# Nanobody design against the iron-sulfur cluster assembly protein CyaY

Target, CyaY from Myxococcota: MDESRYQALADTALRAIENLLADVDAEVVDPERAGDVLTLTFASGKKAVINTQRPTRQIWVAANARAWHFSYDEATSRWLDDKGQGIELVAQIVAIVKESAGVELRVS

Starting nanobody, numbered sequentially along the chain: QVQLVESGGGLVQPGGSLRLSCAASGFTFSDYDMSWVRQAPGEGFEWVSSIDKDGNTYDGDSAKGRFTTSRDDAKNTLYLQMSNLQPEDTGVYYCATSFKVEDIWMFDSWGQGTQVTVSS

Folding the sequences together gives this model.
């Protein structure tokens, strides 16, 4: 995958996560984007970080002392975990927010 | 504009040593945590080591006992002293600006990398 296609797909993914959180009270989950890094800050002070990784063509997520690496699957047009477990990026963000803030996000 | 340029790679025999350098510009180097990450041929990326802005070092399993990470904030330079190199240490070594999320290192800006080849 060339760099410009990766950048477009990754930016679309980060924007989708931002939009998913747009109506959530910032005191519950506060999203903040600085370039290639999207940081979610929870009321506890804990953070979840979503970061684009150009050399790997991946999106990396870190939260709750765990990390995930997602690669874009062309066949399904989804960002899937690189350990073959079928974990999808947005579904993992929904799970992290539920675990960290008790909020059930509505996808679509 | 963040720029990171690695150097000091090369061909070395097993048991040998190399010192890698990473010249940084375009940002306030002393305000950033820094990391070394490597990629073996046909493999994924492996975290090697990190050094925070206070000078504390953090070593991945491959680095413990063999590699020493240091920084010179006056020269805007990150270093990796590698000793007792083995063929499995062969790969491209990148420096990166980084940050710590709990105990997980994340990487932001990357250099172009320097090739290290360990072969007899």
């Amino acid at each position: 995958m060339d760099e410009s296609r990766y950048q477009a797909l990754a930016d679309t993914a980060l924007r989708a996560i931002e939009n998913l959180l747009a109506d959530v009270d910032a005191e519950v989950v506060d999203p903040e984007r600085a370039g290639d890094v999207l940081t979610l800050t929870f009321a506890s002070g804990k953070k979840a970080v979503i970061n684009t990784q150009r050399p790997t063509r991946q999106i990396w997520v870190a939260a709750n002392a765990r990390a995930w690496h997602f690669s874009y699957d062309e066949a399904t047009s989804r960002w899937l975990d690189d350990k073959g477990q079928g974990i999808e990026l947005v579904a993992q963000i929904v799970a992290i927010v539920k675990e960290s803030a008790g909020v059930e996000l509505r996808v679509s | 504009q963040v720029q990171l340029v690695e150097s000091g790679g090369g061909l070395v025999q097993p048991g040998g040593s190399l010192r890698l350098s990473c010249a940084a510009s375009g940002f306030t180097f002393s305000d950033y945590d820094m990391s070394w990450v490597r990629q073996a041929p046909g493999e994924g990326f492996e975290w090697v080591s990190s050094i925070d802005k206070d000078g504390n070092t953090y070593d991945g399993d491959s680095a413990k006992g063999r590699f020493t990470t240091s920084r010179d904030d006056a020269k805007n330079t990150l270093y990796l002293q590698m000793s007792n190199l083995q063929p499995e240490d062969t790969g491209v070594y990148y420096c990166a600006t980084s940050f710590k999320v709990e105990d997980i290192w994340m990487f932001d800006s990357w250099g172009q990398g320097t090739q290290v080849t360990v072969s007899s």

All structures and effects described here are a model's predictions and have not been verified by experiment.

Step 1. F99M, V101I, I104E and F107I, all in the binder's CDR3, loosened the predicted complex relative to the starting design. Originally, F99 lay against target V37 and V49, V101 against V49 and A62, I104 against A62 and A65–A67, and F107 against W60. The variant could not be placed reliably. A charge on this largely nonpolar surface may have been costly, but the mutations were not tested separately.

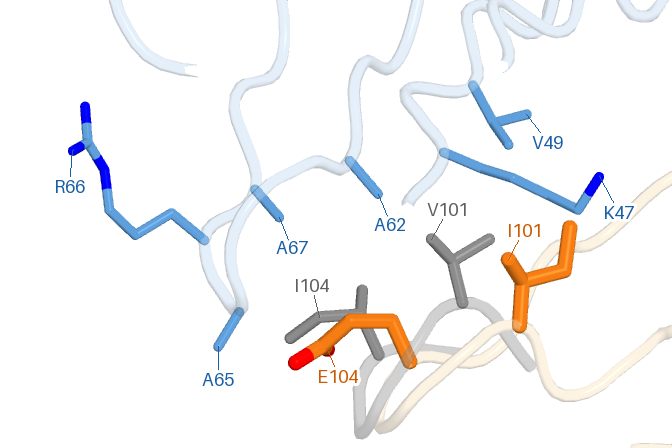
I104E and V101I laid onto the earlier pose near target V49, A62 and A65–A67, with old side chains gray, new ones orange and target residues blue. The close-ups each come from a single predicted structure, whose polar contacts are dashed; the text counts only contacts that most of the models share.

Step 2. D103E and D108T brought a gain in predicted binding over the starting design. Binder D108 had sat near target D36, whereas T108 lightly brushed V37 and N51, so relief of like-charge repulsion was a plausible cause. Position 103 made no lasting contact with either side chain. Binder E102 also gained a salt bridge to target K46. Both mutations were kept.

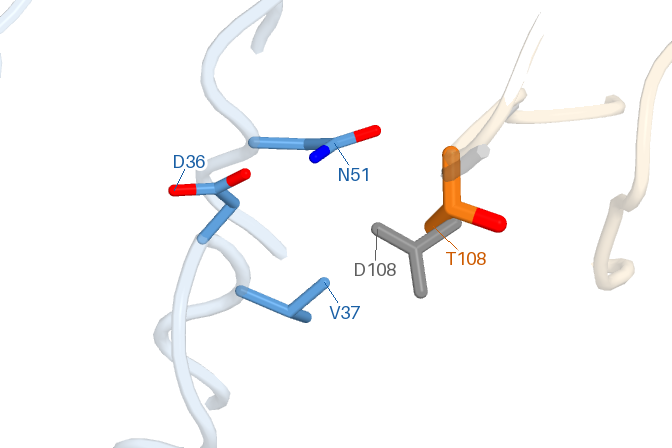
D108T with target D36, V37 and N51.

Step 3. For Y32E in CDR1 with V101F, E102D and T108G, the result was a large predicted loss against the best design so far. No dependable pose emerged. Phenylalanine may have crowded the place of binder V101 beside target V49 and A62. The shorter aspartate may have fallen short of target K46 and the N64–A65 backbone, which E102 had reached. Binder Y32 had made no stable contact.

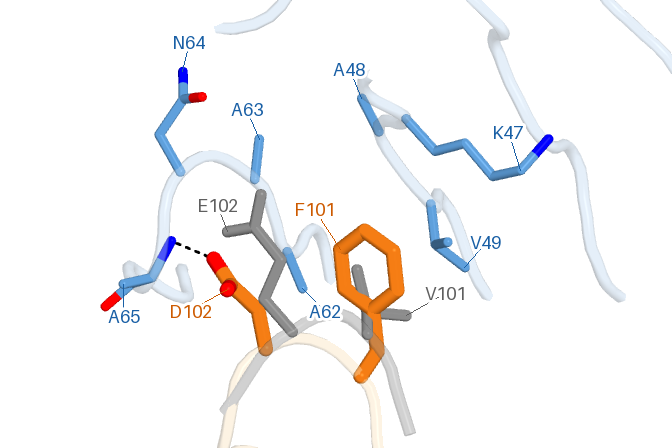
V101F and E102D with target K47–V49 and A62–A65.

Step 4. With F99H, I104E, F107W and T108I, the complex was likely far looser than with the best design so far. Its arrangement was uncertain. The set again put a charge where binder I104 had met the target's alanines, and it enlarged the ring beside target W60. Either could have contributed.

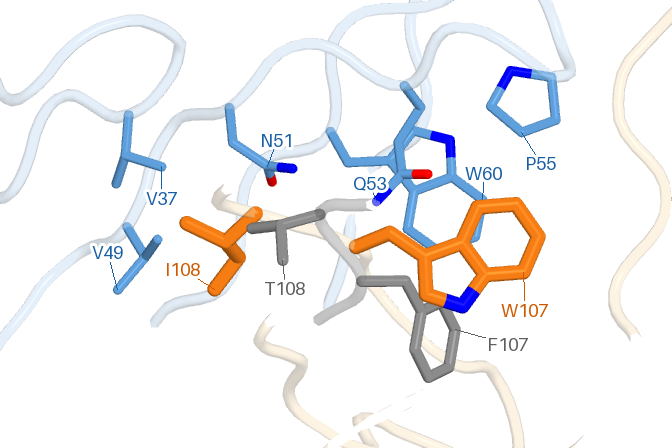
F107W and T108I with target V37, N51, Q53 and W60.

Step 5. F99L, V101Y, I104V and F107L caused a large drop in predicted binding. The model found no convincing placement. The set removed the aromatic rings lying on target V37, V49 and W60 and introduced one at binder position 101. Uncharged replacements were thus not enough, perhaps because shape also mattered.

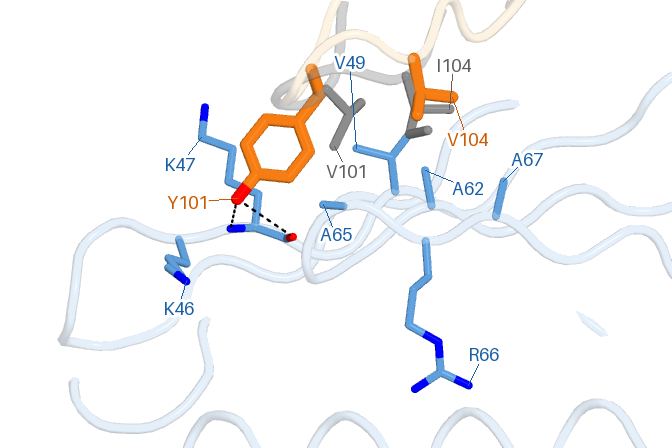
V101Y and I104V with target K47, V49, A62 and A65–A67.

Step 6. F99Y alone left predicted binding about level with the best design so far. The binder's ring stayed on target V49 and lost V37, while the added hydroxyl allowed a hydrogen bond to N51. The two changes may have offset each other. The mutation was not kept.

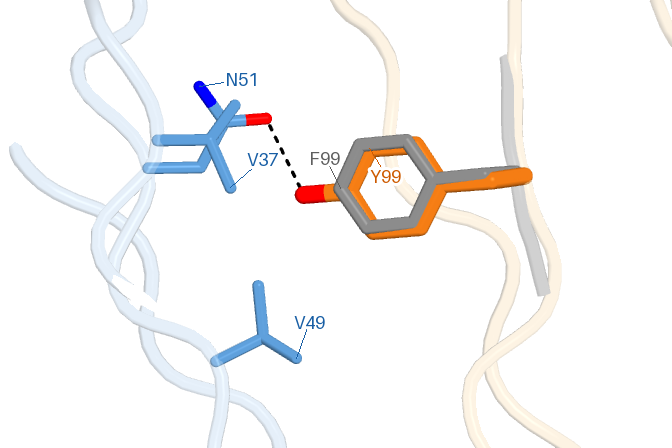
F99Y with target V37, V49 and N51.

Step 7. The binder bearing F99V and M106V likely formed a much looser complex. No pose was trustworthy. Binder M106 had stretched across target N51, W60 and A62, and F99 had covered V37 and V49. Two short valines probably left this strand surface poorly filled.

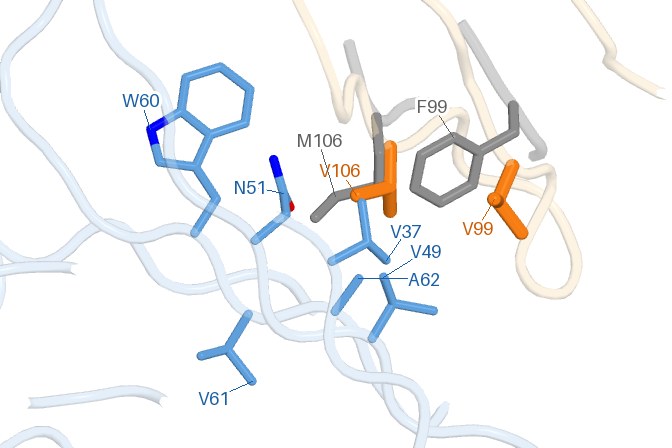
M106V and F99V with target V37, V49, N51 and W60–A62.

Step 8. E102P alone led to a large loss in predicted binding. Binder E102 had paired with target K46 and hydrogen-bonded to the backbone of N64 and A65, whereas the variant had no reliable placement. Proline lacks a polar side chain and restricts the backbone, so it may have both removed these contacts and distorted CDR3.

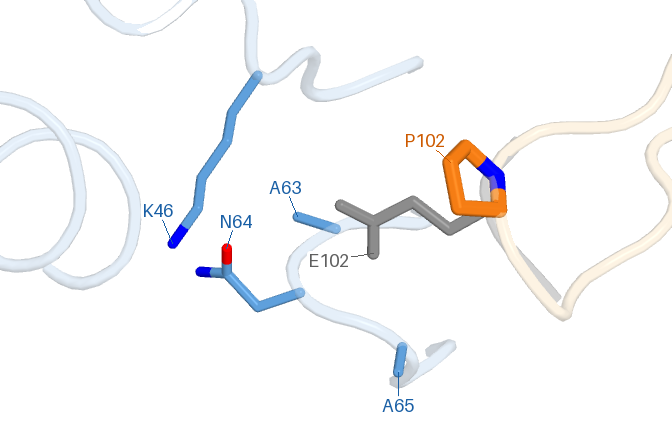
E102P with target K46 and A63–A65.

Step 9. For F99Y, V101K, E102I and I104N, predicted binding fell far below the best design so far. The pose was unresolved. Since F99Y alone had been neutral, the others were the likelier causes. Binder K101 brought a charge to target V49 and A62, I102 could not make the polar contacts of glutamate, and N104 offered little nonpolar surface.

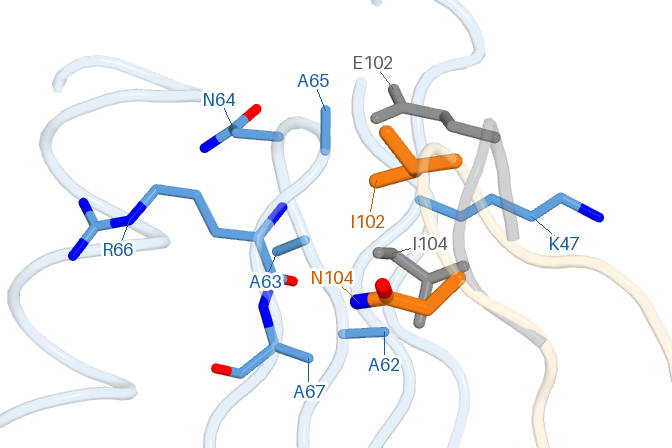
I104N and E102I laid onto the earlier pose near target K47 and A62–A67.

Step 10. With F99Y, K100R, E102Q and F107V, the complex was likely tighter than with the best design so far. Binder V107 still met target W60, and its backbone now bonded to N51 as well as Q53. Y99 hydrogen-bonded to target N51, which binder M106 no longer lay against. Q102 gave up the salt bridge and only grazed target K46, K47, N64 and A65, while position 100 still had no lasting contact. Framework F45 gained contacts with target Q58, W60 and H69. The smaller residue at 107 may have let the binder settle closer, but no mutation could be credited alone. All four were kept.

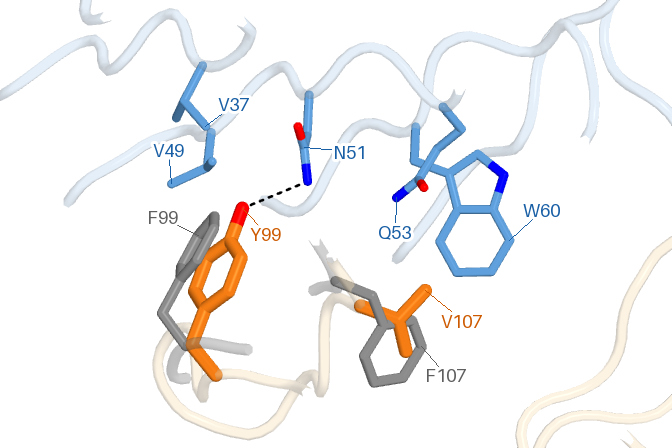
F107V and F99Y with target V37, V49, N51, Q53 and W60.

Step 11. V101F and V107Y produced a large predicted loss of binding. The variant could not be positioned with confidence. The binder's two valines had rested on target V49, A62 and W60, and crowding by the rings was possible. Phenylalanine had been accommodated at 107 earlier, which made position 101 the stronger suspect.

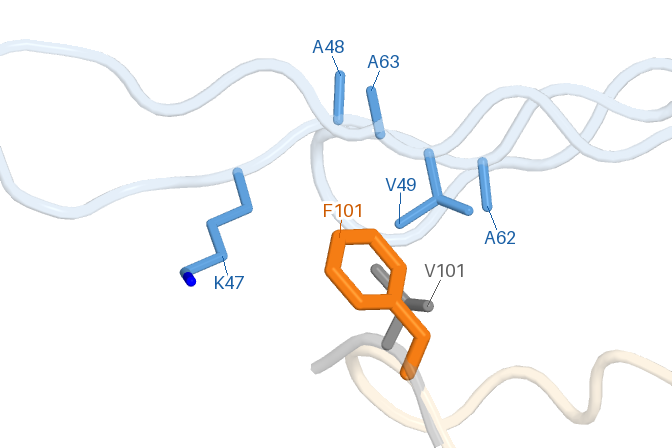
V101F with target K47–V49, A62 and A63.

Step 12. For I104T alone, the result was a predicted gain over the best design so far. Binder T104 kept target A62, A65 and R66 but lost A67. Binder M106 shifted from target A62 toward V49 and N51, Q102 settled against K46, and Y99 lost its hydrogen bond to N51. Threonine keeps isoleucine's branch but is smaller and more polar, which may have let the loop reseat. The mutation was kept.

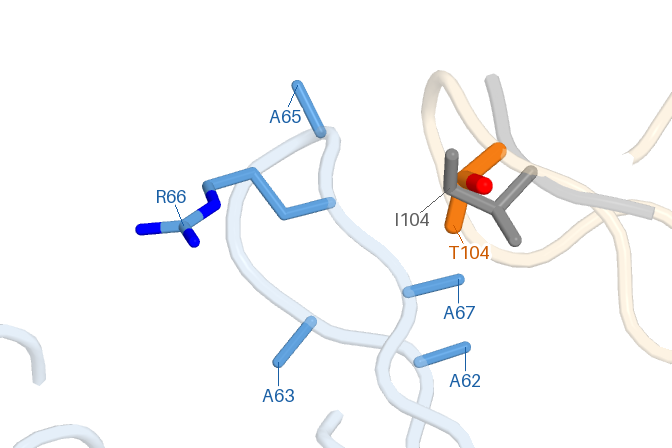
I104T with target A62, A63 and A65–A67.

Step 13. With D31S in CDR1, the complex was likely about as tight as with the best design so far. Neither side chain touched the target consistently, which probably explained why removing the charge mattered little. The mutation was not kept.

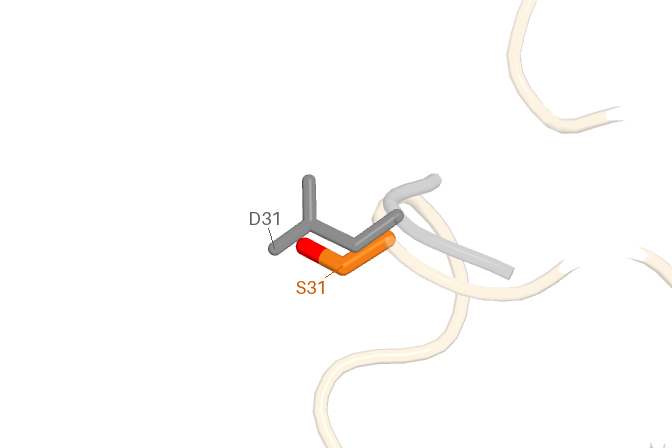
D31S, with no target residue close enough to be drawn.

Step 14. T104S and V107I sharply weakened predicted binding. No credible pose remained. Serine removed a methyl group beside target A62, A65 and R66, and isoleucine added a carbon beside W60, where the binder's backbone bonded to Q53. The earlier contacts did not explain why such small changes cost so much.

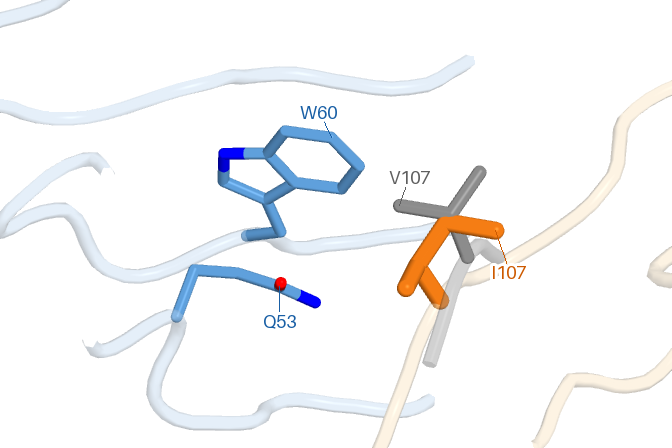
V107I with target Q53 and W60.

Step 15. Y99D and Q102H gave a large predicted loss relative to the best design so far. The binding geometry was undetermined. Aspartate replaced a ring that had skimmed target V37, V49 and N51 with a charge. Histidine may have been unable to mimic the flexible binder Q102, which had lain along target K46 and K47 and bonded to the K47 backbone.

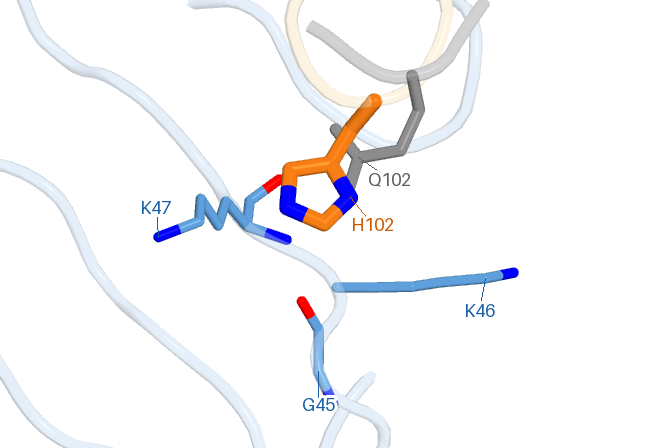
Q102H laid onto the earlier pose near target G45–K47.

Step 16. The binder bearing T108S likely formed a tighter complex than the best design so far. Serine, like threonine, touched target N51 and Q53 only lightly. Binder Y99 regained its hydrogen bond to N51, while T104 no longer rested against A65 and R66. Dropping the methyl group may have made room around N51, though the contacts did not settle this. The mutation was kept.

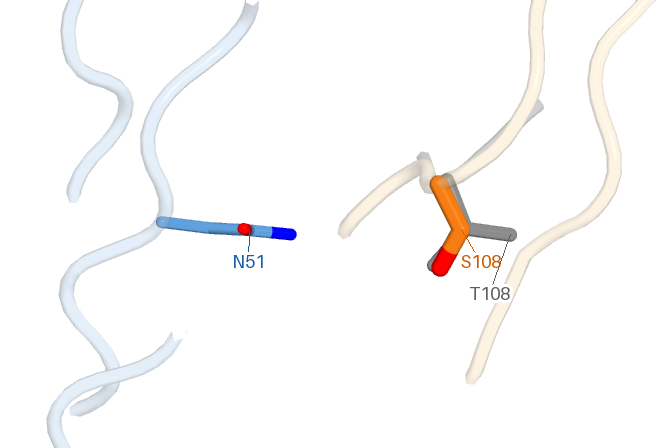
T108S with target N51.

The best design overall came from step 16. It carried F99Y, K100R, E102Q, D103E, I104T, F107V and D108S, had a confidently modelled interface, and was predicted to bind far better than the start.

Final nanobody: QVQLVESGGGLVQPGGSLRLSCAASGFTFSDYDMSWVRQAPGEGFEWVSSIDKDGNTYDGDSAKGRFTTSRDDAKNTLYLQMSNLQPEDTGVYYCATSYRVQETWMVSSWGQGTQVTVSS

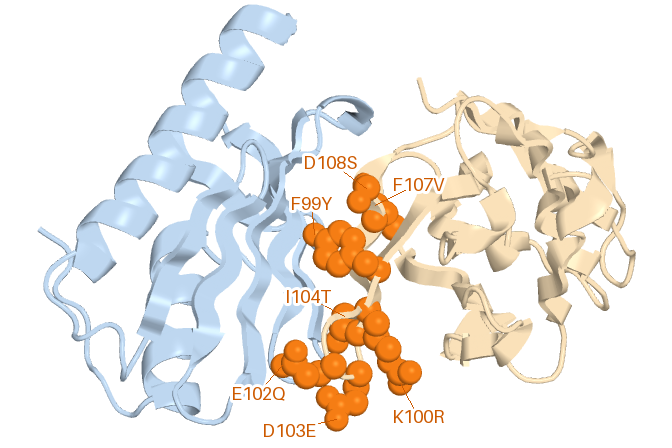
The final complex, with the target pale blue, the binder pale orange and side chains that differ from the start as orange spheres.

Against this target, the predictions favored a CDR3 spread over the strand residues V49, N51, W60 and A62. On the binder, that meant phenylalanine or tyrosine at 99, a compact valine at 101 and a long methionine at 106. Valine at 107 lay on target W60 and bonded through its backbone to N51 and Q53. The unmutated framework also carried the interface: binder F45 and W110 covered target P55, T56, Q58 and W60 between them, and the G44–F45 backbone bonded to target H69, D82 and K83.

Around this core, the predictions favored polar binder residues: glutamine or glutamate at 102 beside target K46, threonine at 104 beside A62 and the R66 backbone, and a small, neutral serine at 108. They disfavored proline at 102 and, less certainly, an acid at 108 near target D36. Larger residues at 101, acids at 99 or 104, and a shortened 106 appeared only in variants predicted to bind worse, but always alongside other mutations, so those cautions remained tentative.